Fitting a helical minibinder to a fish dUTPase

How does a small protein cover exposed oily side chains while also satisfying the charges and backbone groups beside them? That is the problem at this site on deoxyuridine 5'-triphosphate nucleotidohydrolase (dUTPase) from ray-finned fish (Actinopteri). All structures and binding effects described here are computed, not measured.

Target sequence: MEGKGFITRQKGDASHTVSEAVGGIANSPSKRLRTETDPVPVKSILKFAKLSENATVPTKGSVRAAGYDLYSAYDYSIAPLDKVIVKTDIQIAVPAGCYGRVAPRSGLAAKHFIDVGAGVVDEDYRGNVGVVLFNFSKDTFEVKKGDRVAQLICEKICYPELEQLDTLDETVRGDGGFGSTGRN

Starting minibinder, 66 residues: DEDEREWLEDNLEFLQQMYARLEEEEEEDDDDDDRQFLQWLMRKIRRMMRIARRLLDEIDEEEDNQ

Structure prediction before any mutation:
Amino acid sequence: MEGKGFITRQKGDASHTVSEAVGGIANSPSKRLRTETDPVPVKSILKFAKLSENATVPTKGSVRAAGYDLYSAYDYSIAPLDKVIVKTDIQIAVPAGCYGRVAPRSGLAAKHFIDVGAGVVDEDYRGNVGVVLFNFSKDTFEVKKGDRVAQLICEKICYPELEQLDTLDETVRGDGGFGSTGRN
Amino acid sequence: DEDEREWLEDNLEFLQQMYARLEEEEEEDDDDDDRQFLQWLMRKIRRMMRIARRLLDEIDEEEDNQ
């Protein structure tokens, strides 16, 4: 009869503009959408745009790097125990269901006593992505246009609704004991 | 390295002095947002002091192993 994968070519114009196709009836036409019989892994895409000519395209150090390097769009000097907000002049759109975490790149703290302030780029934020740098050394730290100052990591999250209860159930971890079971 | 040790010792002293100043400023500040920022900053400075002490210990260990 009708196949379960028969989603009437709900979308692709080409799905049934090819009406002269052989009447291979069982051909489950409608269900035979390009995405059903052999699911292709969904690629997540980090979209970005430059807000000025001073921006540097985010890059990955390797295919498996956790995040994209972010670059300063301008020069900055950071006096001891002072901070700056480094503009990247990049706007981003993280994949649906994610937020963007502005995270440290290795070496800044241990070699220069520079710390990156924690940053959350919400899924719907379209402003200039900024990087907060704090200087914990006794020497002024110079940031030059084009310097790598942080990395951006896209992290999947959930958006739960808040529910208040009078108390919570116990868990396996509780205060050190076992409770209900969970996978992972 | 004697130059690296001296830099680390100077930076540790700098951080200790700044911590003390921030502590004094925090006690006098009535604004909750300002106090929260000062407390955050002091926590970061304590972390940096720990890093500096660890690096100094590593230098001492290298010298003892010579």
């Amino acid at each position: 009869m009708e196949g379960k994968g028969f989603i009437t070519r709900q979308k692709g114009d080409a799905s049934h503009t090819v009406s002269e196709a052989v009447g291979g009836i069982a051909n489950s036409p409608s269900k035979r959408l390009r995405t059903e019989t052999d699911p292709v892994p969904v690629k997540s895409i980090l979209k970005f745009a430059k807000l000025s000519e001073n921006a540097t395209v985010p890059t990955k150090g390797s295919v498996r790097a956790a995040g994209y390097d972010l670059y300063s769009a301008y020069d900055y000097s950071i006096a001891p125990l002072d901070k700056v907000i480094v503009k990247t002049d990049i706007q981003i759109a993280v994949p649906a269901g994610c937020y963007g975490r502005v995270a440290p790149r290795s070496g800044l703290a241990a070699k220069h006593f520079i710390d990156v302030g924690a940053g959350v780029v919400d899924e719907d934020y379209r402003g200039n992505v900024g990087v907060v740098l704090f200087n914990f050394s006794k020497d002024t730290f110079e940031v030059k246009k084009g310097d790598r100052v942080a990395q951006l990591i896209c992290e999947k999250i959930c958006y739960p609704e808040l529910e208040q209860l009078d108390t919570l159930d116990e868990t396996v971890r509780g205060d050190g004991g076992f409770g209900s079971t969970g996978r992972n | 390295d004697e130059d690296e040790r001296e830099w680390l010792e100077d930076n540790l002293e700098f951080l200790q002095q700044m911590y003390a100043r921030l502590e004094e400023e925090e006690e006098e500040d009535d604004d909750d947002d300002d106090r929260q920022f000062l407390q955050w900053l002091m926590r970061k400075i304590r972390r940096m002091m720990r890093i500096a002490r660890r690096l100094l210990d590593e230098i001492d260990e290298e010298e003892d192993n010579q």

The binder begins with its first helix against the target's Pro80, Leu81 and the loop around Lys138, and its second across the target's Phe113, Asp115, Phe134 and Phe136. Each variant is compared with the parent, the best design so far.

Problem: Binder Leu41, in the second helix, rests on target Phe136. What does Leu41Val do?

Solution: The variant ranks about the same, and the parent stays. Val41 meets target Phe6 instead, while binder Phe37 reaches target Phe6 and Arg9, and binder Asp34 forms a salt bridge with that arginine. These gains may offset the lost contact.

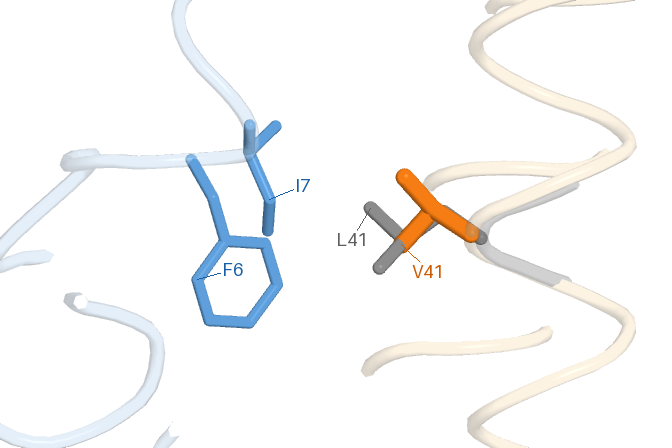
Leu41Val near target Phe6 and Ile7, with the old binder laid onto the new pose, the old side chain gray, the new one orange and target residues blue. In every panel, a dashed line is a polar contact in that particular model; the description keeps to bonds found in a majority of the models.

Problem: Binder Phe14 lies against target Pro80, Leu81, Ser137 and Lys138, and binder Ala52 against target Phe113. How do Phe14Arg and Ala52Met fare together?

Solution: They rank far worse, with no reliable placement on the target. Losing the ring or crowding Phe113 could be responsible, but the effects cannot be separated.

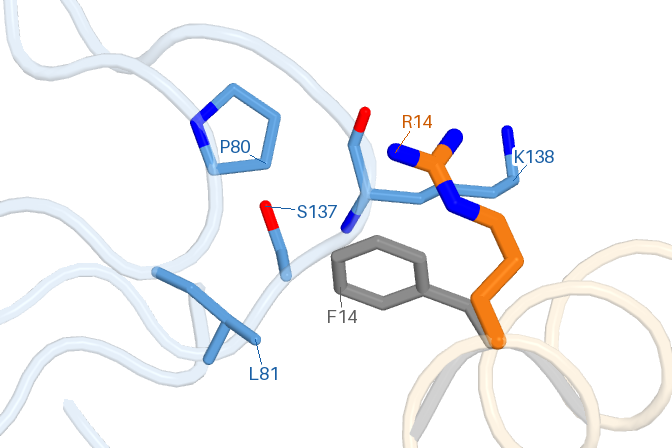
Phe14Arg, laid onto the parent's pose, with target Pro80, Leu81, Ser137 and Lys138.

Problem: Binder Asn11, in the first helix, touches target Ser137 and hydrogen bonds to the backbone of Lys138. What happens with Asn11Trp?

Solution: This variant ranks far worse, and its position is uncertain. A bulky indole probably cannot reproduce the small amide's close approach to the backbone.

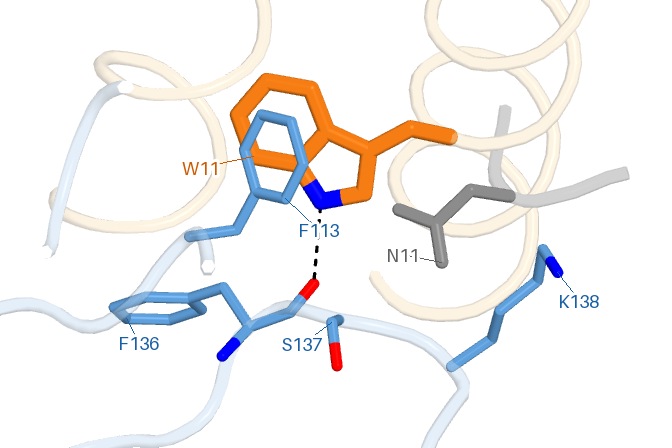
Asn11Trp beside target Phe113, Phe136, Ser137 and Lys138.

Problem: A turn further on, binder Leu15 grazes target Phe113 and Phe136. What follows from Leu15Asp?

Solution: The design ranks worse and has no dependable pose. A carboxylate likely gives up water here and gets little back from the rings.

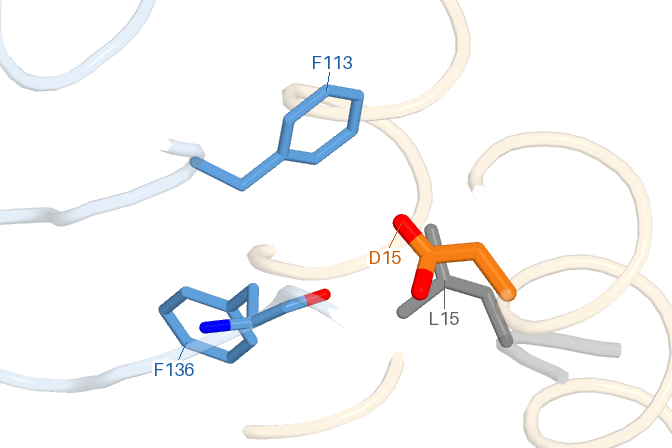
Leu15Asp with target Phe113 and Phe136.

Problem: How about Leu15Asn, which puts a neutral amide near the same rings?

Solution: It also ranks worse, again without a clear placement. Charge alone therefore seems an incomplete explanation, since both substitutions remove leucine's nonpolar bulk.

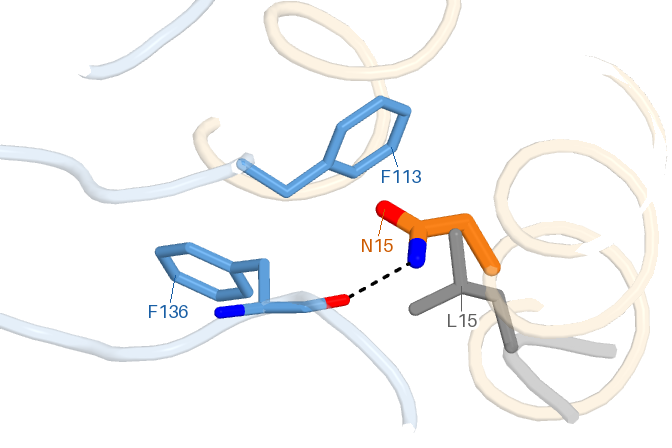
Leu15Asn with target Phe113 and Phe136.

Problem: Binder Glu4, near the start of the first helix, has no lasting contact with the target. What does reversing its charge with Glu4Arg do?

Solution: The variant ranks better and becomes the parent. Arg4 hydrogen bonds to the backbone of target Ala110 and Lys111 and leans against Lys111. Its length and hydrogen bond donors probably suit the carbonyls exposed where that target helix ends.

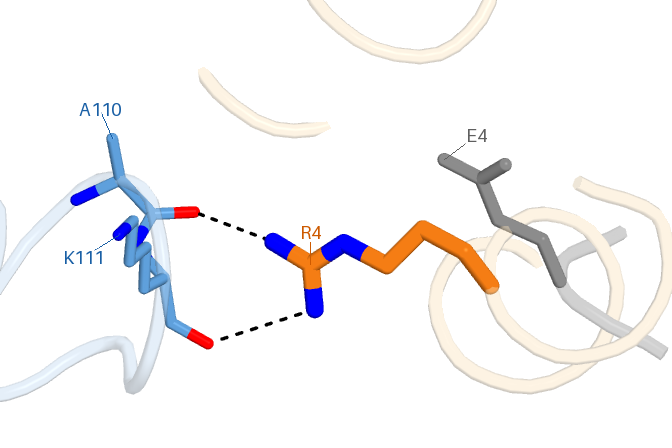
Glu4Arg near target Ala110 and Lys111.

Problem: In this parent, binder Leu15 sits against target Phe113 and Phe136. How does Leu15Lys compare?

Solution: It ranks far worse, leaving the complex poorly defined. Lysine has a hydrocarbon stem, but its charged tip is probably costly in these oily surroundings.

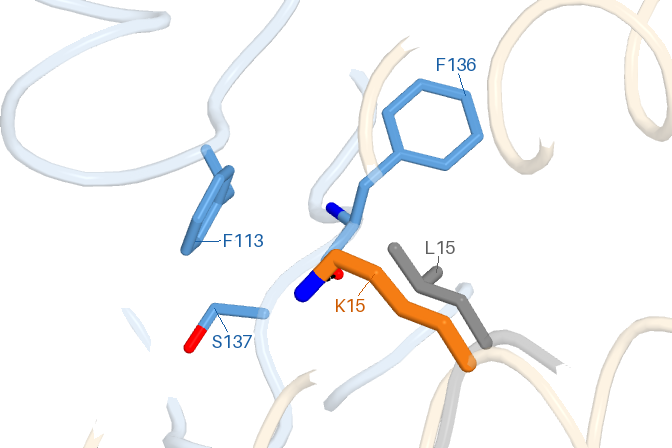
Leu15Lys with target Phe113, Phe136 and Ser137.

Problem: Binder Asn11 now hydrogen bonds to the backbone of target Phe136 and Lys138 and touches Ser137, while binder Arg47 brushes target Asp115. What comes of Asn11Asp with Arg47Leu?

Solution: The pair ranks far worse, and no trustworthy pose emerges. One substitution removes a hydrogen bond donor and the other a positive charge near an acid, so either could contribute.

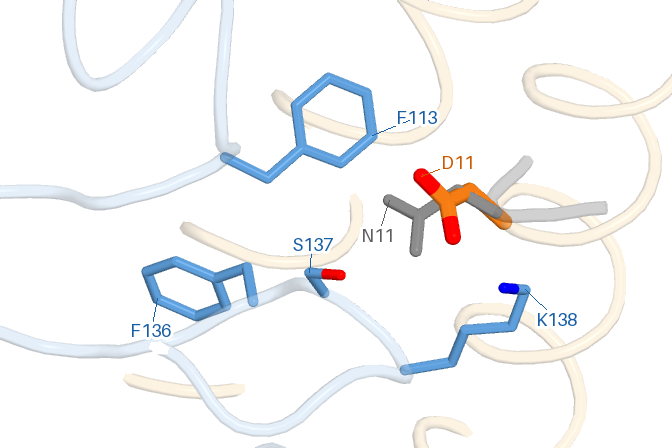
Asn11Asp among target Phe113, Phe136, Ser137 and Lys138.

Problem: Binder Leu8 contacts target Phe113 from the first helix, and binder Ile45 contacts target Phe136 from the second. What do Leu8Ile and Ile45Ala do?

Solution: Together they rank worse. Ile8 loses steady contact, and Ala45 only skims Phe136. Binder Asn11, Met18 and Lys44 gain contacts, but Arg4 loses its bond to target Ala110 and Trp7 leaves target Ser137. Looser packing at either substituted position may explain the decline.

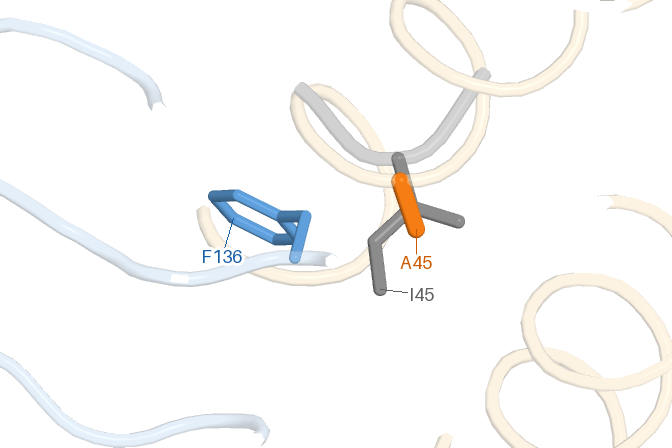
Ile45Ala beside target Phe136.

Problem: What does Asn11Asp do alone, replacing the amide that bonds to the backbone of target Phe136 and Lys138?

Solution: It ranks far worse, with no settled placement, so it suffices to explain the earlier result with Arg47Leu. Aspartate has nearly asparagine's shape but lacks its side-chain donor. Taken with the tryptophan result, this suggests a need for both compactness and hydrogen bond donation.

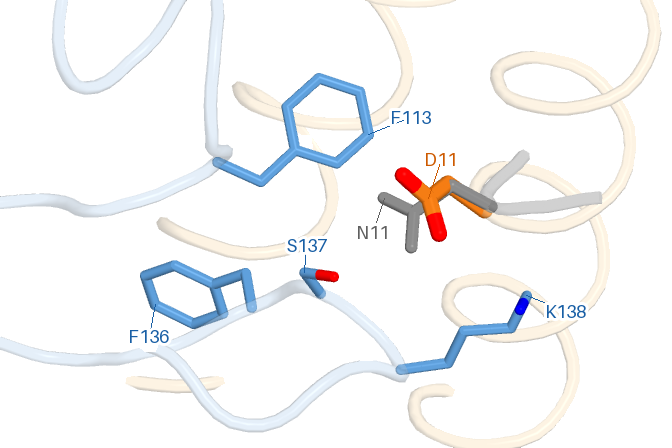
Asn11Asp with target Phe113, Phe136, Ser137 and Lys138.

Problem: Binder Phe37, in the second helix, makes no consistent target contact in this parent. What does adding a hydroxyl through Phe37Tyr change?

Solution: The design ranks better, and Tyr37 is carried forward. It lightly brushes target Lys4, Phe6, Lys83 and Phe134. A polar tip may suit this mixed edge, though such faint contacts do not really explain the gain.

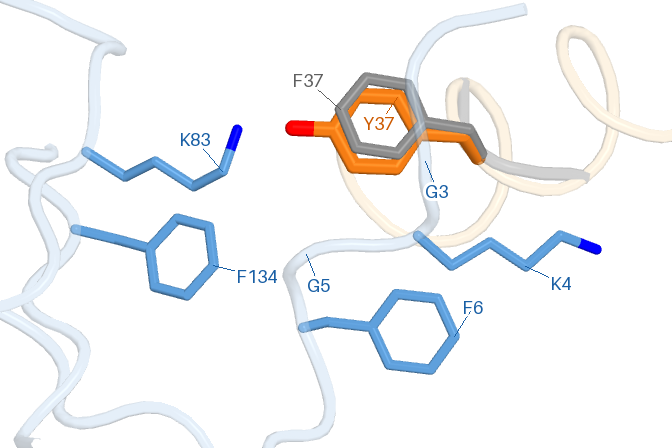
Phe37Tyr near target Lys4, Phe6, Lys83 and Phe134, with the old binder laid onto the new pose.

Problem: Binder Phe14 still nestles among target Pro80, Leu81, Ser137 and Lys138. How does the same addition fare here, as Phe14Tyr?

Solution: This one ranks worse. Tyr14 keeps the same neighbors, so the contacts offer no explanation. Perhaps the hydroxyl is partly buried without a partner.

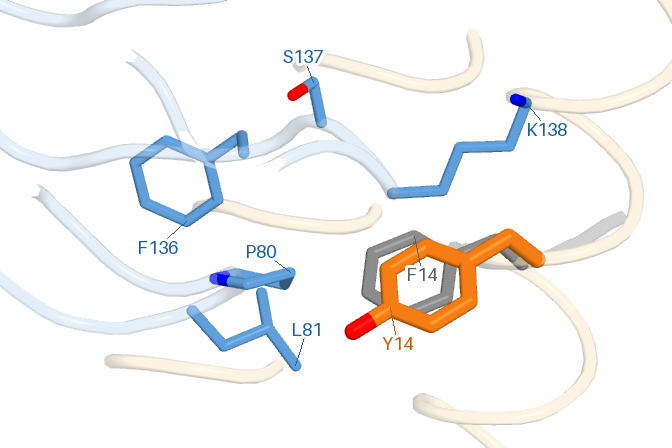
Phe14Tyr among target Pro80, Leu81, Phe136, Ser137 and Lys138.

Problem: What happens when Leu15Ala trims the binder leucine lying against target Phe113 and Phe136 to a methyl group?

Solution: The variant ranks far worse. Ala15 falls short of the target. Binder Trp7 trades target Ser137 and Lys138 for His112, and binder Asn11 meets target Phe113 but loses its backbone bond to Phe136. With aspartate, asparagine, lysine and alanine all behind it, leucine seems to matter for both size and oiliness.

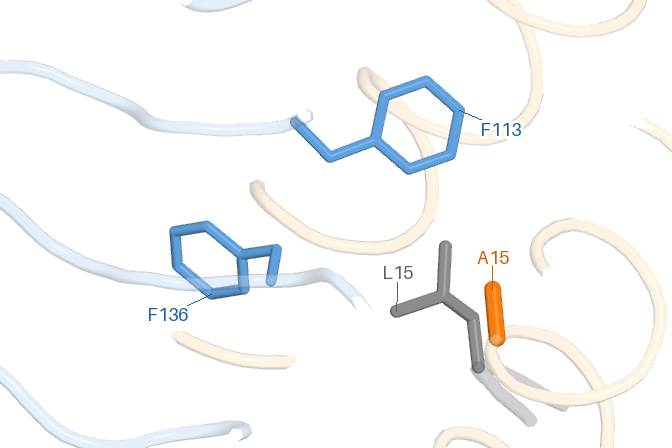
Leu15Ala with target Phe113 and Phe136.

Problem: Binder Asp10 touches target Lys138, and binder Met48 lies across target Phe113, Asp115 and Phe136. What do Asp10Glu and Met48Phe bring?

Solution: The combination ranks better and becomes the parent. Glu10 adds a salt bridge to Lys138, while Phe48 keeps methionine's partners and also reaches target Ala109. Binder Asn11 gains packing against target Phe113 and Lys138, though binder Leu15 leaves Phe136 and binder Leu55 leaves Phe113. The longer acid, the broader ring or both may account for the gain.

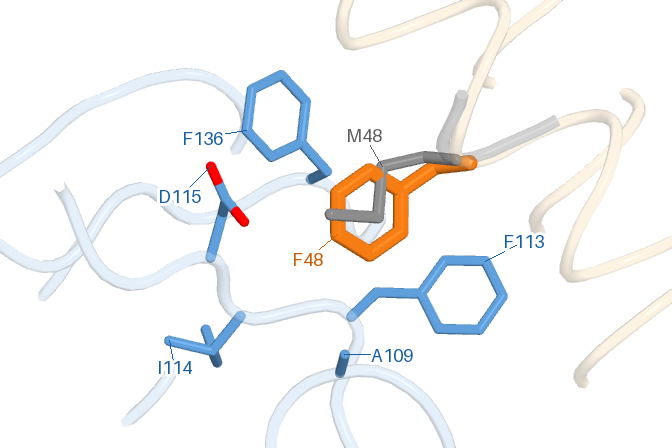
Met48Phe with target Ala109, Phe113, Ile114, Asp115 and Phe136.

Problem: Binder Ile45 meets target Leu81 and Phe136, and binder Phe48 covers target Ala109, Phe113, Asp115 and Phe136. What if Ile45Phe and Phe48Ile exchange their side chains?

Solution: The exchange ranks far worse. Phe45 retains only Phe136, and Ile48 only Phe113 and Phe136. Binder Phe14 also loses target Pro80, and binder Ile51 loses Phe113. Composition is unchanged, so the placement of each shape appears to matter.

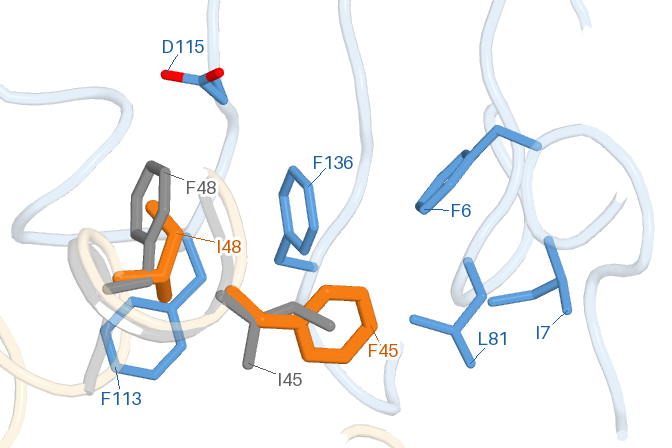
Phe48Ile and Ile45Phe near target Leu81, Phe113, Asp115 and Phe136, with the old binder laid onto the new pose.

Problem: Binder Gln17, in the first helix, has no regular partner on the target. What does Gln17Arg do?

Solution: It ranks about level with the parent and is not kept. Arg17 finds no partner either, probably because it lies too far away. The salt bridge between binder Arg47 and target Asp115 disappears without evident cost.

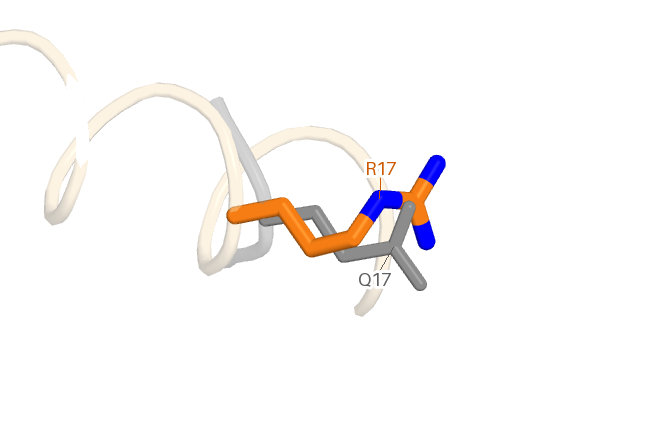
Gln17Arg, with no target residue close enough to draw.

Problem: Binder Leu8 and Ala52 touch target Phe113 from different helices. How do Leu8Ile and Ala52Asp fare?

Solution: They rank far worse. Ile8 loses the ring, as do binder Asn11 and Leu15, while Asp52 stays against it and binder Leu55 joins in. A charge pressed against Phe113 is a plausible cause, but so is isoleucine's different branching, and neither is tested alone.

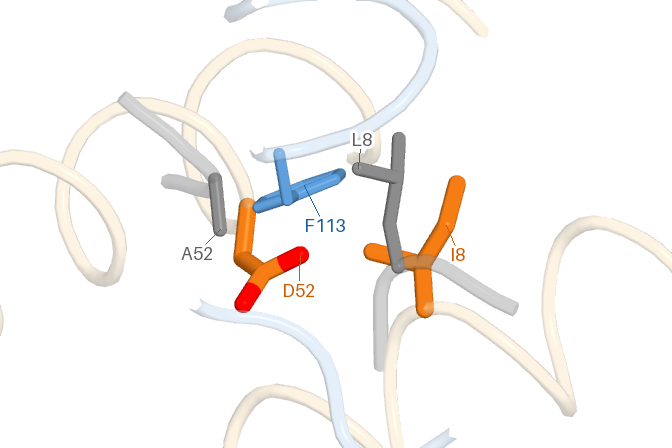
Ala52Asp and Leu8Ile around target Phe113.

The best design overall carries Glu4Arg, Asp10Glu, Phe37Tyr and Met48Phe. It ranks far better than the start, and its interface is predicted with confidence.

Final sequence: DEDRREWLEENLEFLQQMYARLEEEEEEDDDDDDRQYLQWLMRKIRRFMRIARRLLDEIDEEEDNQ

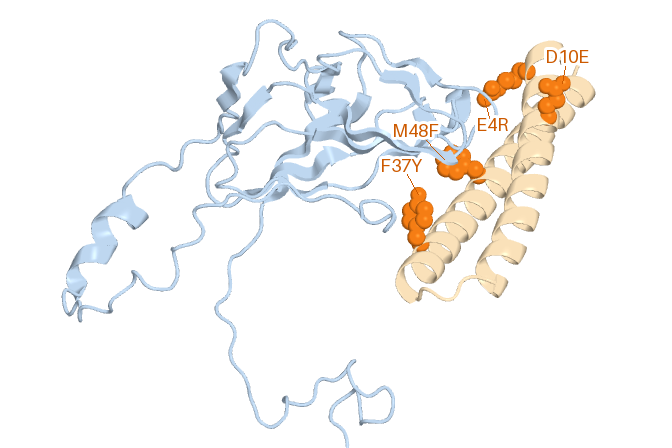
The whole final complex, with the target pale blue, the binder pale orange and side chains that differ from the start as orange spheres.

The predictions favor a fitted nonpolar cover over target Phe113, Phe136 and Leu81. On the binder, single substitutions support leucine at position 15 and phenylalanine over tyrosine at 14. Leu8, Ile45, Phe48 and a small Ala52 extend that cover, although their evidence comes only from paired changes.

Around this core, the predictions favor polar binder groups that reach specific partners: Asn11 for the backbone of target Phe136 and Lys138, Arg4 for the backbone of target Ala110 and Lys111, and possibly Glu10 for the charge of Lys138. Tyrosine is preferred to phenylalanine at peripheral position 37. The changes to avoid are a charged, polar or tiny side chain at 15, an acid or bulky ring at 11, and swapping the shapes at 45 and 48.